Minibinder design against a Flavobacterium DUF4412 protein

The target is a DUF4412 domain-containing protein from Flavobacterium, possibly a single domain of it, and the binder is a 94-residue minibinder. All structures and binding outcomes here come from computation, not from experiment.

Target sequence: MKKITLLLAALVLSATHSYAQIKVTKIKNKDKDHYIATVIGYPVTGVYSYVNQIEPITILNPDGTGIMQNEDLVKENIIWGIECTESGVPVFKEGFNSASYSFWYKKSDTAKSKSEDENEWILQSFSIHHDKMKMFISGERVKEYIE

Starting binder: SVRVTVPGNNRLREGVDVRVKVETDRGDEESFDLDAKKPAGALTAPLDGVDQFVIIVEVNGEEVFNSPAIDVANLPREAAVARADMARALRRLE

Structure prediction before any mutation:
């Protein structure tokens, strides 16, 4: 009886610990609140690039940090997330060939002295094409995944 | 209907073959091809009974741009965003 009770308690603790790992961050854009997370049920973290190109590169880290590189090839530190509800449920639109999400990012201010008005959050589309097993930022930067 | 145009301002390199496609949720496809000798093109895709479509750009048979699904009910806004992204992708081929 004690061994079975300890096993059930360990199983319950493991499940509740898994739920506690989802972090939701509140952001503001144009006087509206949005919520973002880095976990949406697909492996969205990692490296995105243009097809058959090494640069410009985009790196999305699990902790909500990352790197964004544009045509000038300067690597910018960013913070990022995928829009969700306040409770962490991803907000998306189901389409006939893909699901569409909202990808938010902004430049990290290394000085941390800049006002929020000078570092506006940028919204881009993020799409998951299930039949191709590919994820796209703005239709161009791509990462493949395995289900 | 939806019309997609490339006005020919992008100077494509020799050996770069571009196809611009519209695919609909009814399985219809319209496309046009571009290359260094024919840098401009257009298509018109009928939207009768269509709720959604996507814009795709292929270069030498490989998809280099895939728009999200575009809602016909939200034209022209969603199409304008996808066209701007498409135009940016085409400039990378110069």
């Amino acid at each position: 009886m004690k061994k079975i009770t300890l096993l059930l308690a360990a199983l319950v603790l493991s499940a509740t610990h898994s739920y506690a790992q989802i972090k939701v961050t509140k952001i503001k854009n144009k006087d509206k609140d949005h919520y973002i997370a880095t976990v949406i049920g697909y492996p969205v973290t990692g490296v995105y690039s243009y097809v058959n190109q090494i640069e410009p590169i985009t790196i999305l880290n699990p902790d909500g940090t990352g790197i964004m590189q544009n045509e000038d090839l300067v690597k910018e530190n960013i913070i990022w997330g995928i829009e969700c509800t306040e409770s962490g449920v991803p907000v998306f639109k189901e389409g006939f060939n893909s699901a569409s999400y909202s990808f938010w990012y902004k430049k990290s201010d290394t000085a941390k002295s800049k006002s929020e008005d000078e570092n506006e959050w940028i919204l881009q589309s993020f799409s998951i094409h299930h039949d191709k097993m590919k994820m796209f930022i703005s239709g161009e930067r791509v990462k493949e995944y395995i289900e | 209907s939806v019309r997609v145009t490339v006005p020919g301002n992008n100077r494509l390199r020799e050996g770069v073959d571009v196809r611009v496609k519209v695919e609909t949720d009814r399985g219809d496809e319209e496309s046009f091809d571009l290359d260094a000798k024919k840098p401009a093109g257009a298509l018109t895709a009928p939207l009768d009974g269509v709720d959604q479509f996507v814009i795709i750009v292929e270069v030498n048979g490989e998809e280099v741009f895939n728009s999200p699904a575009i809602d016909v009910a939200n034209l022209p806004r969603e199409a304008a965003v996808a066209r701007a992204d498409m135009a940016r992708a085409l400039r990378r081929l110069e």

The site on the target combines strand residues, including Ser127, His129, Phe136 and Glu140, with loops that carry Tyr50 to Gln53, Glu71, Lys93 to Ser98, Lys132, Ser138 and Gly139. The starting binder meets it with strand residues 62 to 65, the loop that follows them, a helix, and Asp25, Gln52 and Val54. Each mutant is made from, and compared with, the best design so far, called the parent sequence.

1. A69L/R92W is predicted to leave the binder much weaker. In the parent, binder Ala69 rests against target Phe96, while Arg92, on the helix, lies against target Tyr50 and forms salt bridges with target Glu71 and Glu140. Leucine adds bulk and tryptophan removes the charge. The mutant cannot be placed reliably on the target, and either mutation could be responsible.

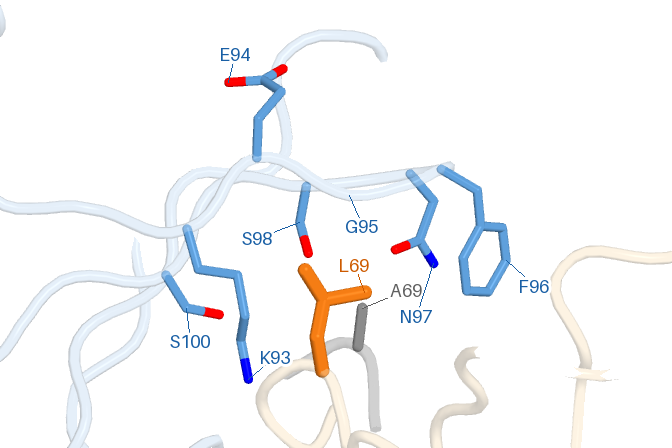
A69L near target Lys93, Phe96 and Ser98, with the old side chain gray, the new one orange and target residues blue. Dashes in these pictures mark polar contacts in a single prediction; the description keeps to bonds found in a majority of the models.

2. Once D85H is made, the binder is expected to grip the target more loosely than the parent sequence does. Histidine at this helix position touches target Ser138, as aspartate did, but binder Asn66 loses its hydrogen bond to target Lys132 and binder Ala89 no longer packs against target Glu140. The larger ring may shift how the helix sits.

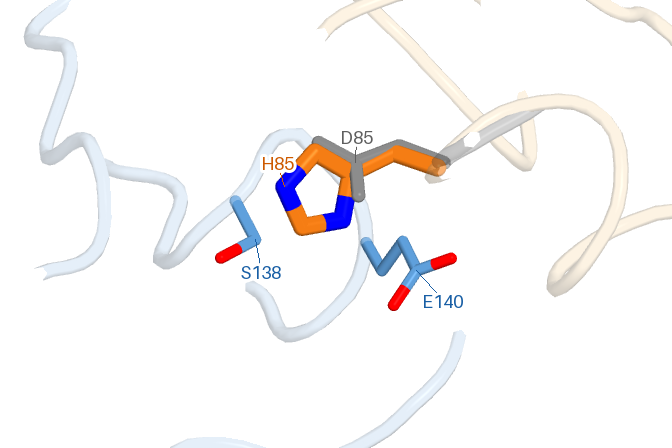
D85H with target Ser138 and Glu140.

3. Q52L yields a looser binder in the model. Binder Gln52, in a loop, lies against target Gly95 and Phe96 and hydrogen-bonds to the Phe96 backbone. Leucine keeps the packing but has no polar group to make that bond, which probably accounts for some of the loss. Binder Ala69 also loses its contacts with target Lys93 and Phe96.

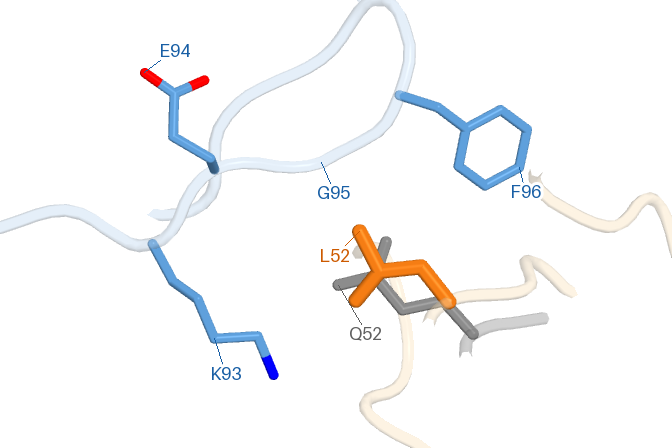
Q52L beside target Lys93 to Phe96.

4. E23Q/R92E leaves a far weaker binder, by prediction. Binder Glu23, on a strand, only grazes target Phe96, whereas Arg92 pairs with target Glu71 and Glu140. The model finds no dependable arrangement for the complex. Repulsion between the new glutamate and those acids is a likely cause, though E23Q is not tested separately.

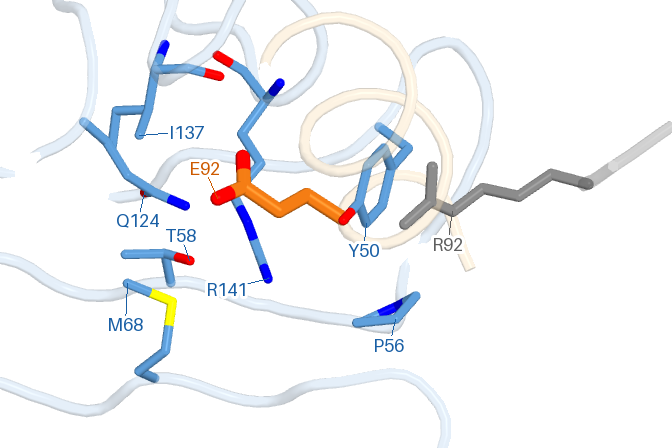
R92E laid onto the earlier design's pose, near target Tyr50, Pro56 and Arg141.

5. With A69K/R92P, the computed grip is much looser than that of the parent sequence. Lysine puts a long, charged side chain where alanine met target Phe96. Proline gives up the arginine's salt bridges and tends to distort a helix. The binding mode becomes uncertain, and the effects of the two mutations cannot be separated.

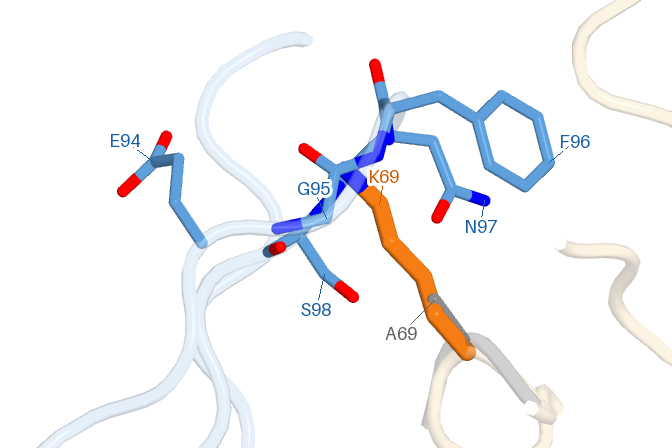
A69K laid onto the earlier design's pose, beside target Glu94 to Ser98.

6. L34I/V81A yields a predicted tighter binder and becomes the parent sequence. Neither position, one on a binder strand and one on the helix, touches the target consistently before or after. Binder Ala89 even loses its backbone hydrogen bond to target Glu140. The contacts do not explain the gain, which may come from altered packing within the binder.

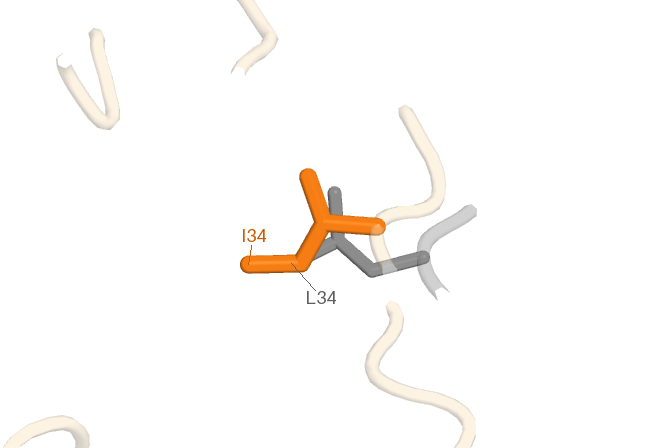
L34I, with no target residue close enough to be drawn.

7. D71E is expected to leave the binder weaker. The binder's loop residue Asp71 forms a salt bridge with target Lys93. Glutamate still touches that lysine but no longer makes the bridge, although binder Ala89 regains its bond to target Glu140. The charge is unchanged, so the extra methylene probably carries the carboxylate out of position.

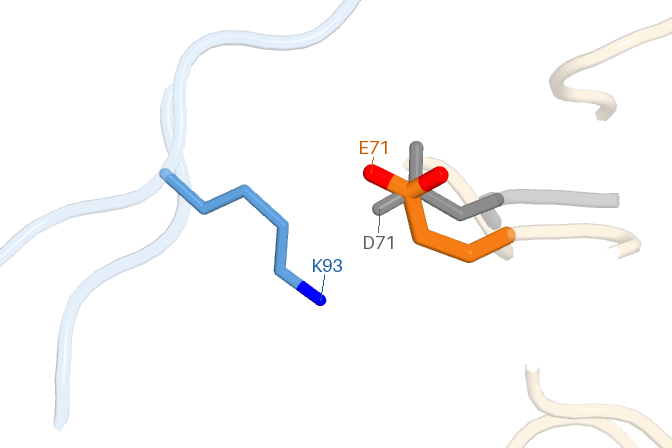
D71E with target Lys93.

8. Once Q52R is made, the modelled binder holds the target far more loosely than the parent sequence does. Glutamine packed against target Gly95 and Phe96 and bonded to the Phe96 backbone, but with arginine no trustworthy complex emerges. Arginine can donate hydrogen bonds, so its length or charge may be the difficulty. Together with Q52L, this suggests a need for a medium-sized polar side chain.

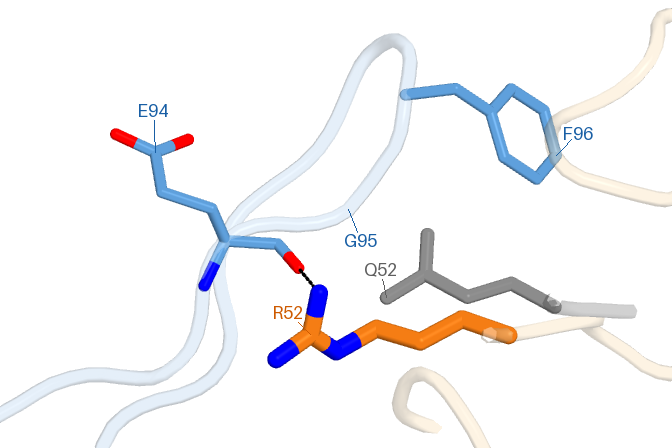
Q52R beside target Glu94, Gly95 and Phe96.

9. V54I yields a binder predicted to be about equivalent to the parent sequence, and it is not carried forward. On a binder strand, isoleucine keeps valine's packing against target Phe96 and also reaches target Asn97, while binder Ala69 loses a backbone hydrogen bond to target Ser98. Either branched hydrophobic residue appears to suit the aromatic ring.

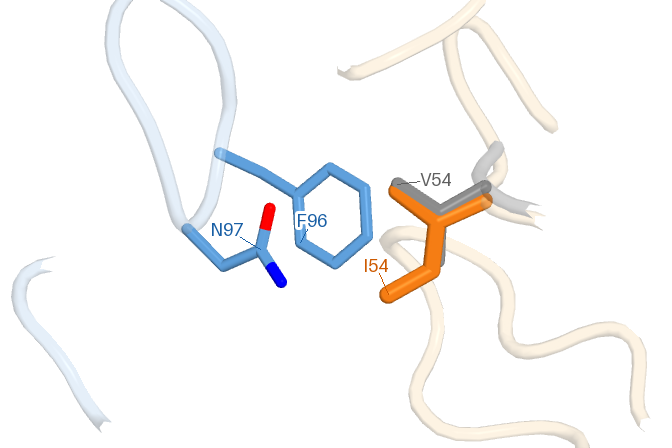
V54I with target Phe96 and Asn97.

10. T24Y leaves a binder that is about equally good by computation, so the parent sequence stands. Threonine at this strand position only brushes target Phe96, and tyrosine does no more. An added aromatic ring apparently brings nothing unless it is placed to meet the target.

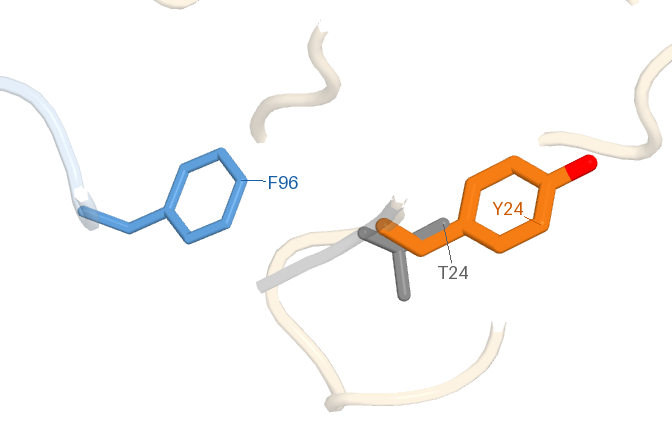
T24Y with target Phe96.

11. After E63L, the binder is predicted to grip more loosely than the parent sequence. Binder Glu63, on a strand, forms a salt bridge with target Lys132. Leucine packs against the lysine but cannot balance its charge. Hydrogen bonds gained from binder Asn66 to target His129 and from binder Ala89 to target Glu140 seem not to compensate.

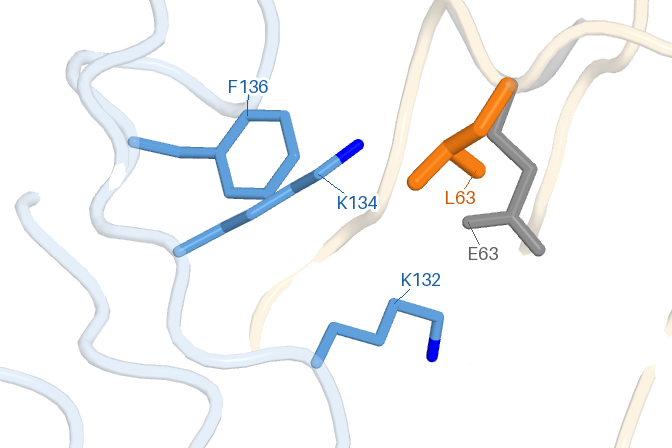
E63L with target Lys132, Lys134 and Phe136.

12. A89K/R92F yields a much looser binder in the prediction. On the parent's helix, Ala89 packs against target Glu140, and Arg92 contacts target Tyr50 and pairs with target Glu71. The mutant has no well-defined position on the target. Phenylalanine cannot form a salt bridge and lysine may crowd alanine's spot, but neither explanation is tested alone.

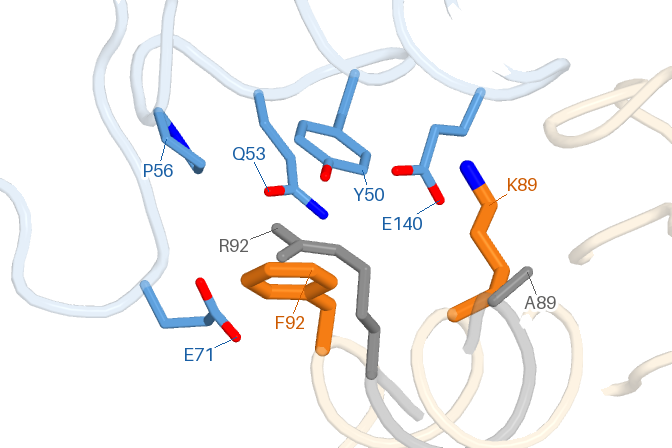
A89K/R92F near target Tyr50, Glu71 and Glu140.

13. D71K leaves the modelled binder weaker. The salt bridge from binder Asp71 to target Lys93 disappears, and the new lysine makes only glancing contact with target Lys93 and Glu94. Like charges may repel, but D71E also loses the bridge and is also predicted weaker, so the missing ion pair is the simpler explanation.

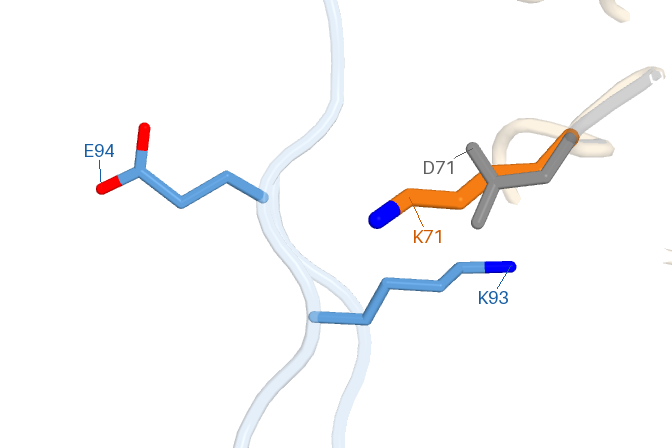
D71K with target Lys93 and Glu94.

14. Once A69Y is made, the expected grip is looser than that of the parent sequence. Tyrosine in this binder loop makes more contact than alanine, packing against target Phe96, Ser98 and His129 and hydrogen-bonding to the Phe96 backbone. However, binder Gln52 parts from target Gly95 and binder Pro68 from target Ser127. The large ring may make its contacts by displacing its neighbors.

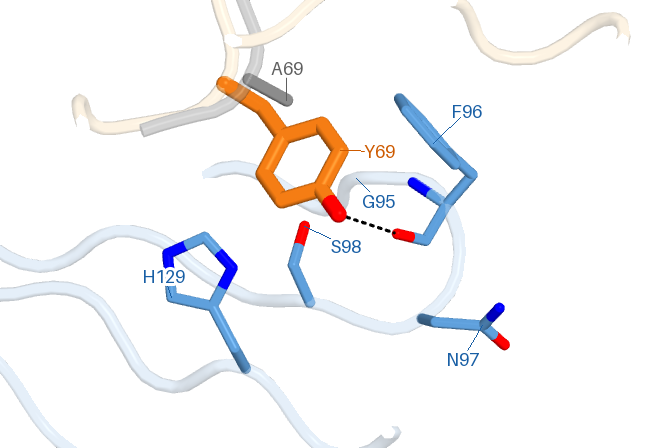
A69Y with target Phe96, Ser98 and His129.

15. N10L yields a computed tighter binder and becomes the parent sequence. This binder loop position has no lasting contact with the target as either asparagine or leucine, and binder Ala69 loses its backbone hydrogen bond to target Ser98. The interface offers no explanation for the improvement; an effect on the binder's own fold is possible.

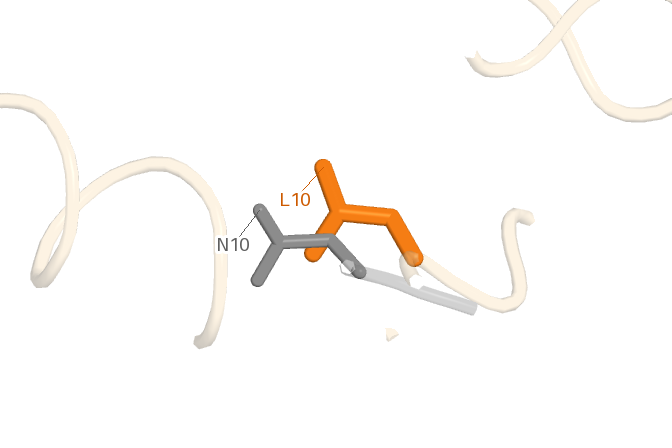
N10L, with no target residue near enough to be drawn.

16. S67P is predicted to leave the binder stronger and is carried forward. Like serine, proline only skims target His129, and it also brushes target Gly139. Its neighbors change more: binder Asn66 gains a backbone hydrogen bond to target His129, and binder Pro68 extends its packing to target Ser100 and Ser125. Proline may stiffen the loop into a shape that suits these strands. The gain comes despite the loss of binder Asn66's bond to target Lys132, and of the links from binder Ala69 and Glu78 to target Lys93.

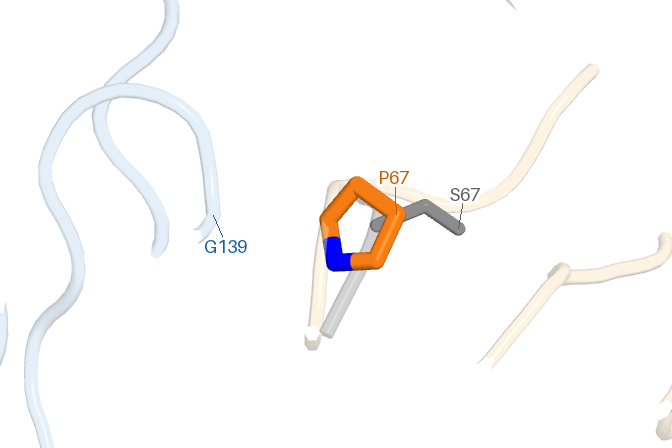
S67P with target Gly139.

17. With F65M/R92H, the binder is expected to grip far more loosely than the parent sequence. Phe65, on a binder strand, packs against target Gly139, which methionine hardly reaches. Histidine keeps arginine's contact with target Tyr50, but loses the hydrogen bond to target Gln53 and replaces the salt bridge to target Glu71 with a hydrogen bond. Both mutations give up interactions, so both may contribute.

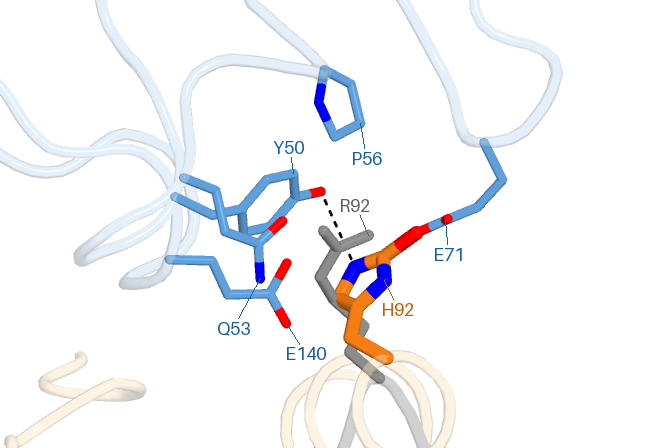
R92H with target Tyr50, Gln53 and Glu71.

18. P67N/R92M yields a much looser predicted binder, which the model cannot dock with any certainty. Asparagine removes proline's restraint on the binder loop, and methionine is long but cannot reproduce arginine's polar contacts with target Gln53 and Glu71. Either could explain the result.

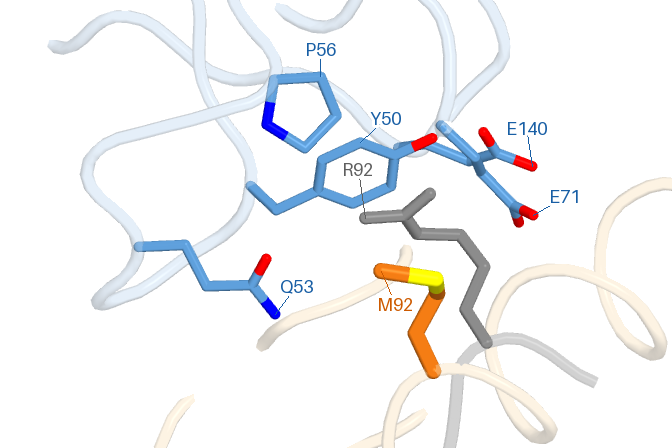
R92M with target Tyr50, Gln53 and Glu71.

The best design overall is mutant 16, which carries N10L/L34I/S67P/V81A. It is predicted to bind far better than the starting binder, and its interface is modelled with confidence.

Final binder: SVRVTVPGNLRLREGVDVRVKVETDRGDEESFDIDAKKPAGALTAPLDGVDQFVIIVEVNGEEVFNPPAIDVANLPREAAAARADMARALRRLE

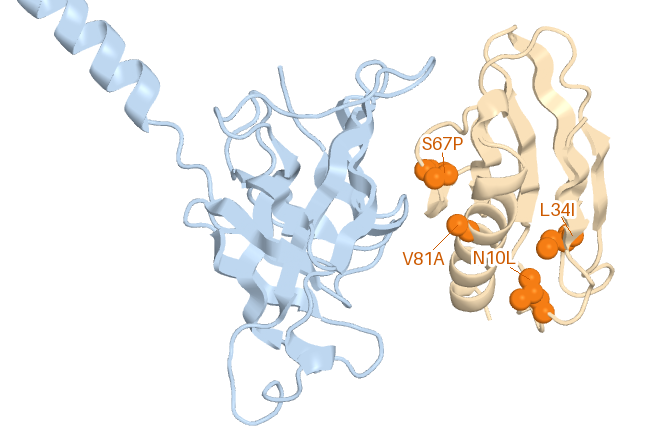
The whole final complex, with the target pale blue, the binder pale orange and side chains that differ from the start as orange spheres.

Around target Phe96, the predictions favor glutamine at binder position 52 to bond with the target backbone, valine or isoleucine at 54, and a small residue at 69. Along the target's strands, they favor prolines at binder positions 67 and 68, next to an Asn66 whose backbone bonds to target His129 and Gly139. The target's Lys132 and Lys93 are best met by binder Glu63 and Asp71, respectively.

On the helix, the favored design pairs binder Arg88 with target Glu140 and binder Arg92 with target Glu71. Every mutant lacking Arg92 is predicted to be far weaker, although each also carries a second mutation. Away from the interface, the predictions favor Leu10 and the Ile34/Ala81 pair in the binder, for reasons the contacts do not show. They argue against leucine or arginine at binder position 52, leucine at 63, bulk at 69, a longer or positive side chain at 71, and histidine at 85.